The target is an Immunity protein 45 domain-containing protein from Gammaproteobacteria.

Target sequence: MTTLLECSNEVFSRGTVFRVRGSYPYEEVVDFMVFETLDEDRRFGLMVTTGYKAGLPLVWLPGESNAECLGLSREWVLANWGKWIYPDCEISQVLVIEGYKPGSHVG

Starting binder sequence: GAFSDRQIYELAKREGGTVEGRLAVLDRVAANLPESARARLREIVELSDEKPARSAQRFDAFADDHRRDPRYRKTAEALNRAFQLEVGQQ

The two are predicted to dock like this:
């Protein structure tokens, strides 16, 4: 787990998680996970994956965010976080998680 | 009358490329809501080009403020989803 500002990722692929401090109506800590669509104009977006709003989209991001269908461009995310993603959390406080890992038990 | 989520999506796709168009869609879709609710939703839509994340956040707050009333909650959720697909297409 690393911060958005310090991570070395050039691209945030689908399944990447941004962990932020939430404001109403979100809980105190909320996760937004990168998801992929088939729409080239909105190839990637963020969905809520924690709390009572888990499973709802936060945003479908514009085509400029798309890094050749590999994921969200880091450069775009840094420049556009406040306008397009979640201005209530400053980018210096955003954590990046490469994805959720399943537990050791299934079934 | 009432609009399905599909009808709201199609209206927004046809007419929602501008803030003015999104306001017109809002006026039609939310006609059955009280004026105070419509006025608040108009303020939210007016942010949608300049501050799309703030607009989406305020739709979410509106929906949660009225989560026990499907007329308000479903309308706000459907409009938010439909308009997000149209914002930034210019």
């Amino acid at each position: 787990m690393t911060t958005l500002l310090e991570c070395s990722n050039e691209v945030f692929s689908r399944g990447t998680v941004f962990r932020v401090r939430g404001s109403y109506p979100y809980e105190e800590v909320v996760d937004f996970m990168v998801f992929e669509t088939l729409d080239e104009d909105r190839r990637f977006g963020l969905m809520v994956t924690t709390g009572y709003k888990a499973g709802l989209p936060l945003v479908w991001l514009p085509g400029e965010s798309n890094a050749e269908c590999l994921g969200l461009s880091r450069e775009w995310v840094l420049a556009n976080w406040g306008k397009w993603i979640y201005p209530d959390c400053e980018i210096s406080q955003v954590l990046v998680i490469e994805g959720y890992k399943p537990g050791s038990h299934v079934g | 009358g009432a609009f399905s989520d599909r009808q709201i999506y199609e209206l927004a796709k046809r007419e929602g490329g501008t803030v003015e168009g999104r306001l017109a869609v809002l006026d039609r879709v939310a006609a059955n809501l009280p004026e105070s609710a419509r006025a608040r939703l108009r303020e939210i839509v007016e942010l949608s080009d300049e501050k799309p994340a703030r607009s989406a956040q305020r739709f979410d707050a509106f929906a949660d403020d009225h989560r026990r009333d499907p007329r308000y909650r479903k309308t706000a959720e459907a409009l938010n989803r439909a308009f997000q697909l149209e914002v930034g297409q210019q």

All structures and effects on binding described here are computed predictions, not laboratory measurements.

## Round 1: L85->K

Binder L85, in helix 5, rests against target W60. Would you keep L85->K or drop it?

Result: Either way; predicted binding barely shifts, and the starting design remains the incumbent. Lysine still meets W60, probably because its hydrocarbon stem can stand in for leucine.

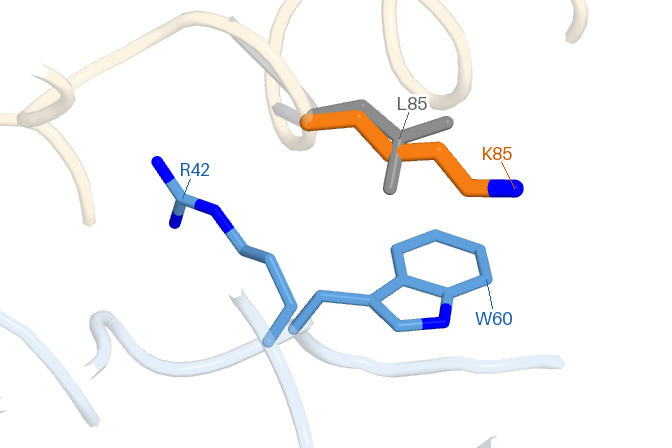
L85->K, with the old side chain gray, the new one orange, and target R42 and W60 blue. In every panel, a dashed line is a polar contact in that particular model; the description keeps to bonds found in a majority of the models.

## Round 2: K51->M/E86->P

Binder loop residue K51 grazes target K83, while E86 in helix 5 brushes target R42. What does K51->M/E86->P do to binding?

Result: It weakens predicted binding. M51 remains peripheral and P86 meets target D39, R42 and W60, but binder V87 loses its backbone hydrogen bond to R42 and its contact with target W84. Proline may distort the neighboring backbone, though neither mutation is tested alone.

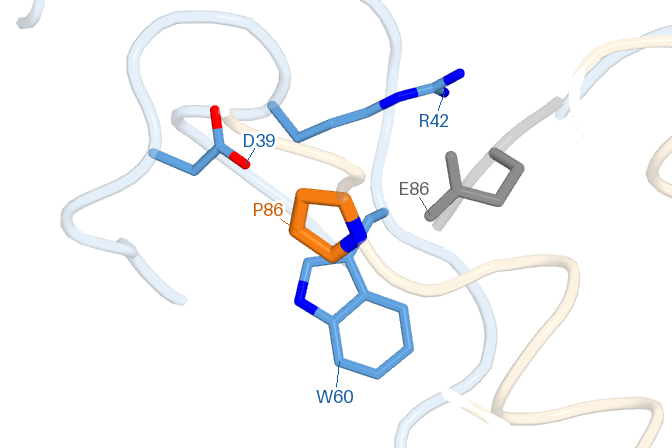
E86->P near target D39, R42 and W60, with the old binder overlaid on the new pose.

## Round 3: Q57->R/A61->V

In binder helix 4, Q57 hydrogen-bonds to target D88 and A61 touches target Y24. Is Q57->R/A61->V likely to gain or lose affinity?

Result: It is predicted to gain affinity and becomes the incumbent. R57 trades the D88 bond for one to the backbone of target L58, and lies against L58 and Y86. V61 stays on Y24. Arginine's reach and valine's extra nonpolar bulk may both suit this tyrosine-rich surface.

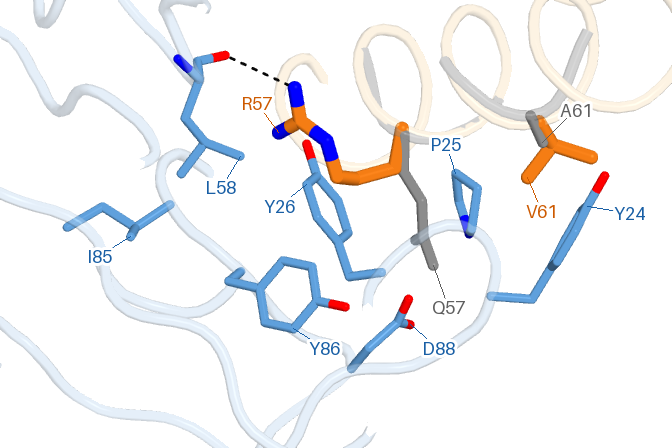
Q57->R/A61->V with target Y24, P25, Y26, L58, I85, Y86 and D88.

## Round 4: D64->E/L85->K

Binder D64, in helix 4, touches target P25 and forms a salt bridge with target K53; binder L85 contacts target W60. If D64->E/L85->K were made, would binding suffer?

Result: No, modelled binding improves, and both mutations carry forward. E64 keeps the old contacts and adds target Y24, while K85 retains W60 and gains a backbone hydrogen bond to target R42. L85->K alone was neutral, which points toward glutamate's longer reach, although that test used an earlier design.

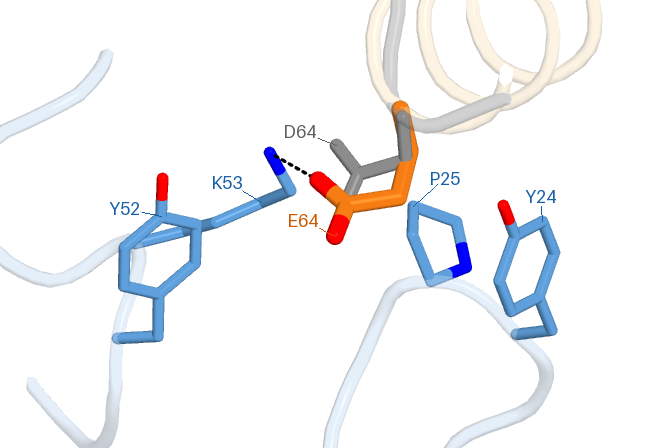
D64->E with target Y24, P25, Y52 and K53.

## Round 5: V25->I

Binder V25, in helix 2, has no lasting contact with the target. Should V25->I be considered a downgrade from the incumbent?

Result: Yes, a large predicted downgrade. I25 also stays off the target, yet the binder repositions. Its R6 and E10 engage target L58 and W60 respectively, while its R81 leaves W60 and its Q84 loses hydrogen bonds to target R42 and L58. The added bulk may disturb how the binder's helices fit together.

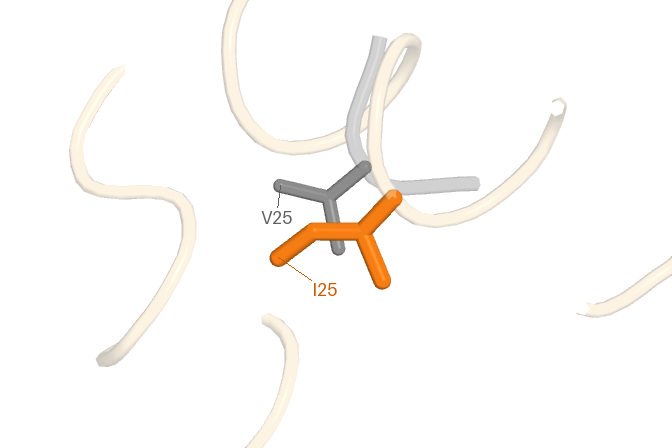
V25->I, with no target residue close enough to draw.

## Round 6: N32->D

Binder N32 sits in a loop off the interface. How does binding shift, if at all, with N32->D?

Result: Predicted binding hardly shifts, so the incumbent stays. Aspartate finds no target partner either, which probably makes its charge unimportant.

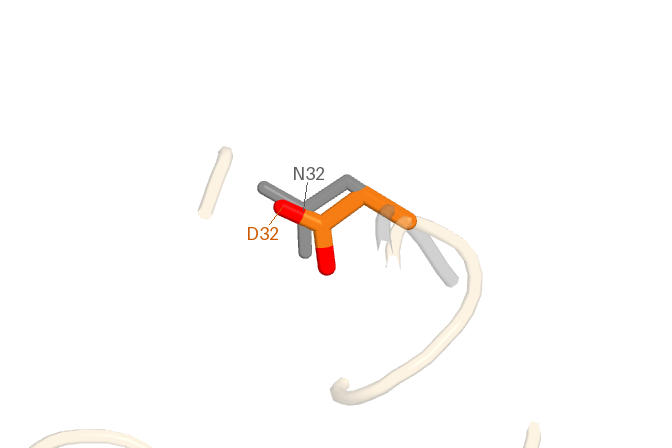
N32->D, with no target residue nearby.

## Round 7: E46->R/R73->Y

Neither binder E46, in helix 3, nor R73, in helix 5, steadily contacts the target. Would you keep E46->R/R73->Y or drop it?

Result: Either way; computed binding is similar, and the incumbent stands. Both replacements remain off the interface. Binder E64 loses its salt bridge to target K53 and binder Q84 its contact with target V59, suggesting that neither interaction is essential.

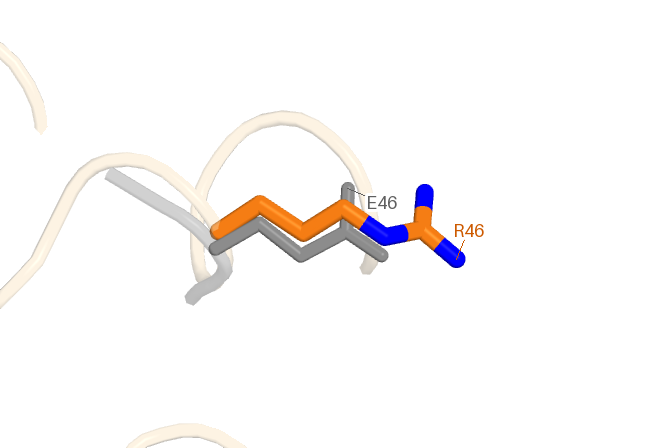
E46->R, with no target residue in drawing range.

## Round 8: A2->P

Binder A2, in the N-terminal loop, has no regular target partner. What does A2->P do to binding?

Result: Nothing notable is predicted, and A2 stays. Proline adds no steady contact, and a chain end can probably accommodate its rigidity.

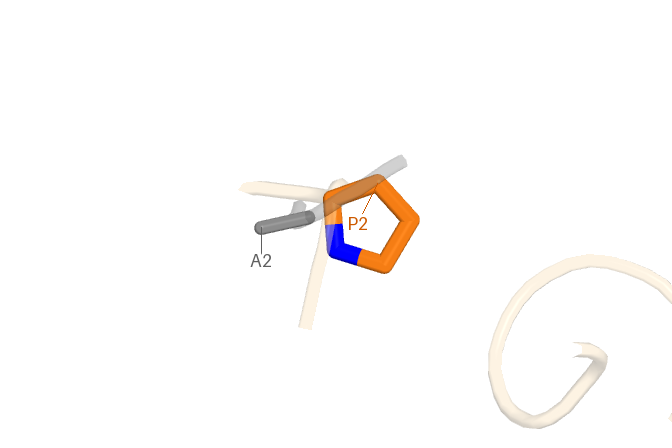
A2->P, with no target residue nearby.

## Round 9: E50->Q/D60->L

Binder E50, in helix 3, skims target K83. Binder D60, in helix 4, touches target P25 and hydrogen-bonds to Y26. Is E50->Q/D60->L likely to gain or lose affinity?

Result: A large loss is predicted. The variant cannot be placed reliably on the target, so its contacts are unknown. Leucine's side chain cannot hydrogen-bond to Y26, a plausible cause, but E50->Q may contribute.

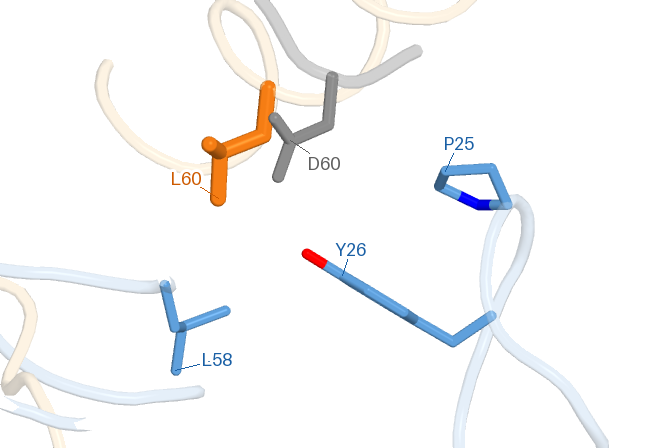
D60->L overlaid on the earlier design's pose, with target P25, Y26 and L58.

## Round 10: D65->P

Binder D65, in helix 4, holds target Y24 through hydrogen bonding that involves both backbone and side chain. If D65->P were made, would binding suffer?

Result: Yes, predicted binding suffers badly. P65 only brushes Y24 and the binder moves, separating its R81 from target W60 and breaking its K85 backbone bond to target R42. Proline lacks both a carboxylate and a backbone NH, so it probably removes an anchor while straining the helix.

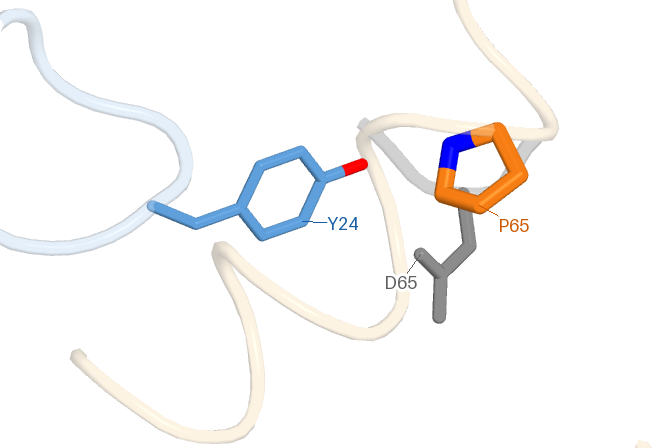
D65->P beside target Y24.

## Round 11: Q84->R/Q89->A

Binder Q84, in helix 5, hydrogen-bonds with target R42, L58 and W60 and lies against V59 and W60. Binder loop residue Q89 grazes R42. Is Q84->R/Q89->A a downgrade?

Result: No, it is predicted to be a lateral move, and the incumbent stays. R84 bonds to the target backbone at P57 and L58 and touches L58 and W60, but approaches the target's positively charged K53. Binder D60 replaces E64 as K53's salt-bridge partner, and binder R81 leaves W60. Gains and losses may cancel.

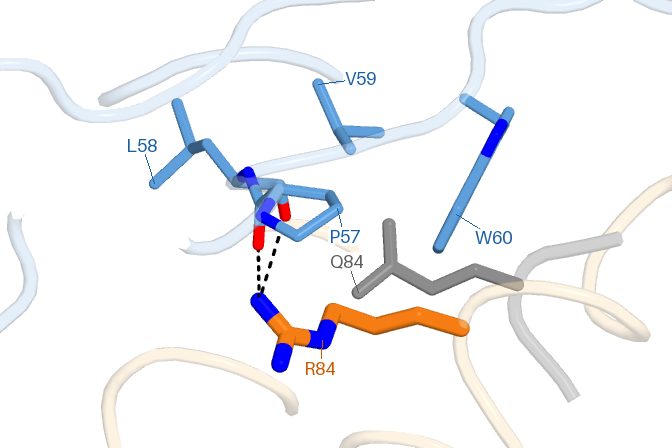
Q84->R with target P57, L58, V59 and W60.

## Round 12: K51->H

Binder loop residue K51 makes only glancing contact with target K83. How does binding shift with K51->H?

Result: Modelled binding holds steady, leaving the incumbent in place. Histidine's contact is just as slight, so this position probably contributes little.

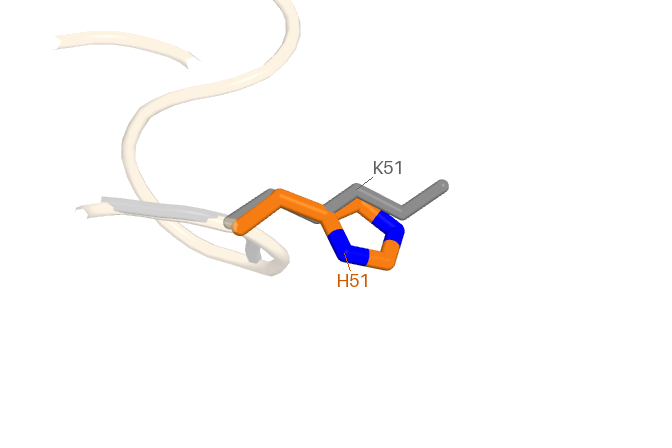
K51->H, with no target residue close enough to draw.

## Round 13: P52->E/R81->Y

Binder P52, at the start of helix 4, nestles against target K83 and W84; binder R81, in helix 5, meets target W60. Would you keep P52->E/R81->Y or drop it?

Result: Drop it; predicted binding falls sharply. Y81 retains W60, but E52 loses W84 and scarcely reaches K83. A flexible acid may be a poor substitute for proline's compact ring against tryptophan, though the mutations' effects are not separated.

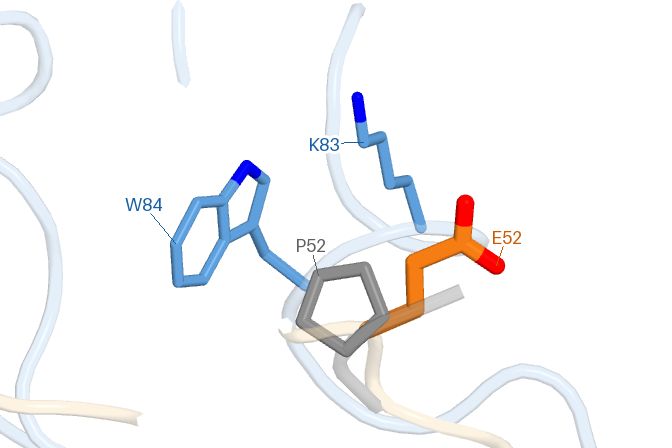
P52->E beside target K83 and W84.

## Round 14: P52->D/Q89->K

Binder P52 sits against target K83 and W84, while binder Q89, in the tail, lightly touches target R42. What does P52->D/Q89->K do to binding?

Result: It greatly weakens predicted binding, and no dependable bound arrangement emerges. This again suggests that an acid suits position 52 poorly, although repulsion between K89 and R42 could also matter.

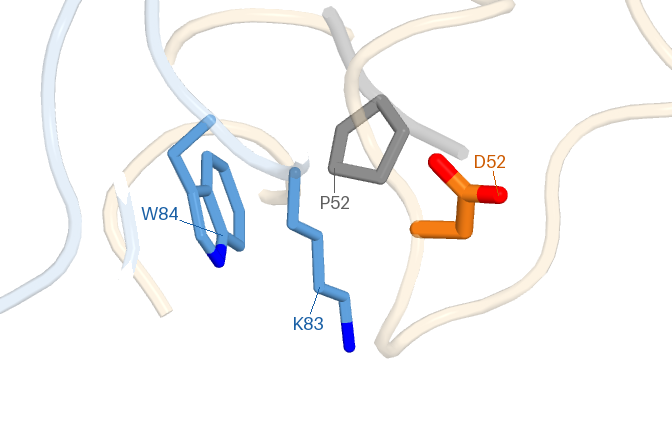
P52->D overlaid on the earlier design's pose, with target K83 and W84.

## Round 15: N80->H

Binder N80, in helix 5, makes no consistent target contact. Is N80->H likely to gain or lose affinity?

Result: It is predicted to gain affinity and becomes the incumbent. H80 has no steady target partner either. Elsewhere, target K53 switches its salt bridge from binder E64 to D60, binder Q84 exchanges its bond to target R42 for one to the backbone of target P57, and binder R81 leaves target W60. These contacts do not clearly explain the gain.

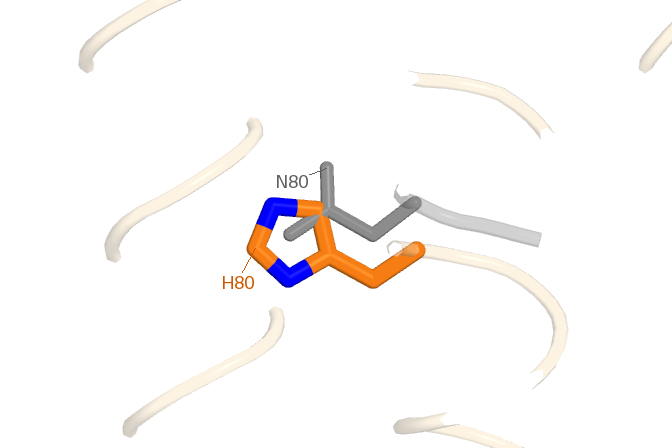
N80->H, with no target residue nearby.

## Round 16: R81->V/K85->H

In binder helix 5, R81 now just grazes target L56, while K85 touches target W60 and makes a backbone hydrogen bond to target R42. Is R81->V/K85->H a downgrade?

Result: Yes, a predicted downgrade. V81 has no lasting target contact, and H85 preserves lysine's interactions. Such small contact changes leave the loss unexplained.

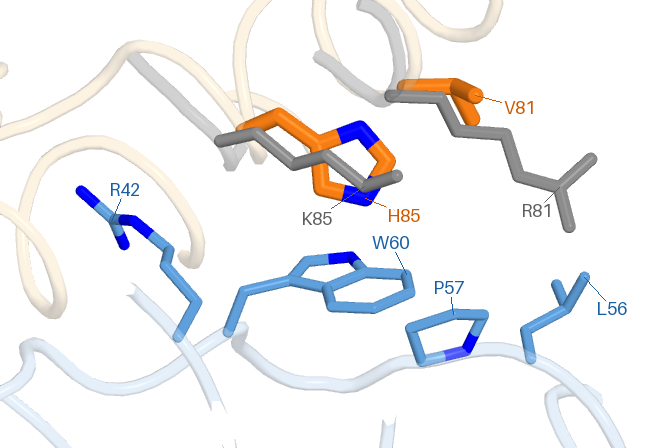
R81->V/K85->H with target R42, L56, P57 and W60.

## What this target wants

The best design carries Q57->R/A61->V/D64->E/N80->H/L85->K. It is predicted to bind far better than the start, with a confidently modelled interface.

Final binder sequence: GAFSDRQIYELAKREGGTVEGRLAVLDRVAANLPESARARLREIVELSDEKPARSARRFDVFAEDHRRDPRYRKTAEALHRAFQKEVGQQ

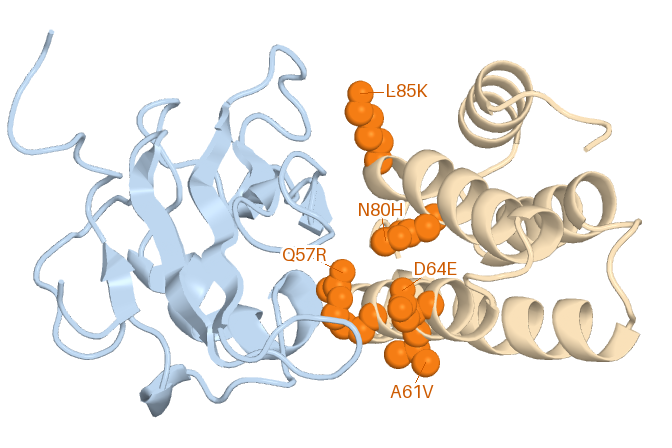
The final complex, with the target pale blue, the binder pale orange and the mutated side chains as orange spheres.

The predictions favor an interface carried by binder helices 4 and 5. Helix 4 begins with compact P52 and A53 against target K83 and W84, followed by R54 against target P87. Long R57 and nonpolar V61, adopted together, cover the target's tyrosines. Acidic side chains at binder 60, 64 and 65 suit the target's Y24–Y26 loop, with either 60 or 64 pairing with target K53.

In helix 5, the predictions favor histidine at 80, for unclear reasons, a hydrogen-bond donor at 84 for the target backbone around L58, and a side chain with a hydrocarbon stretch at 85 against target W60. Just beyond, binder V87 supplies a backbone hydrogen bond to target R42 and nonpolar contact with target W84.

They disfavor proline at binder 65 and even isoleucine's small extra bulk at 25, away from the interface. With less certainty, because these mutations come in pairs, they also argue against acids at 52, leucine at 60, proline at 86 and R81->V/K85->H.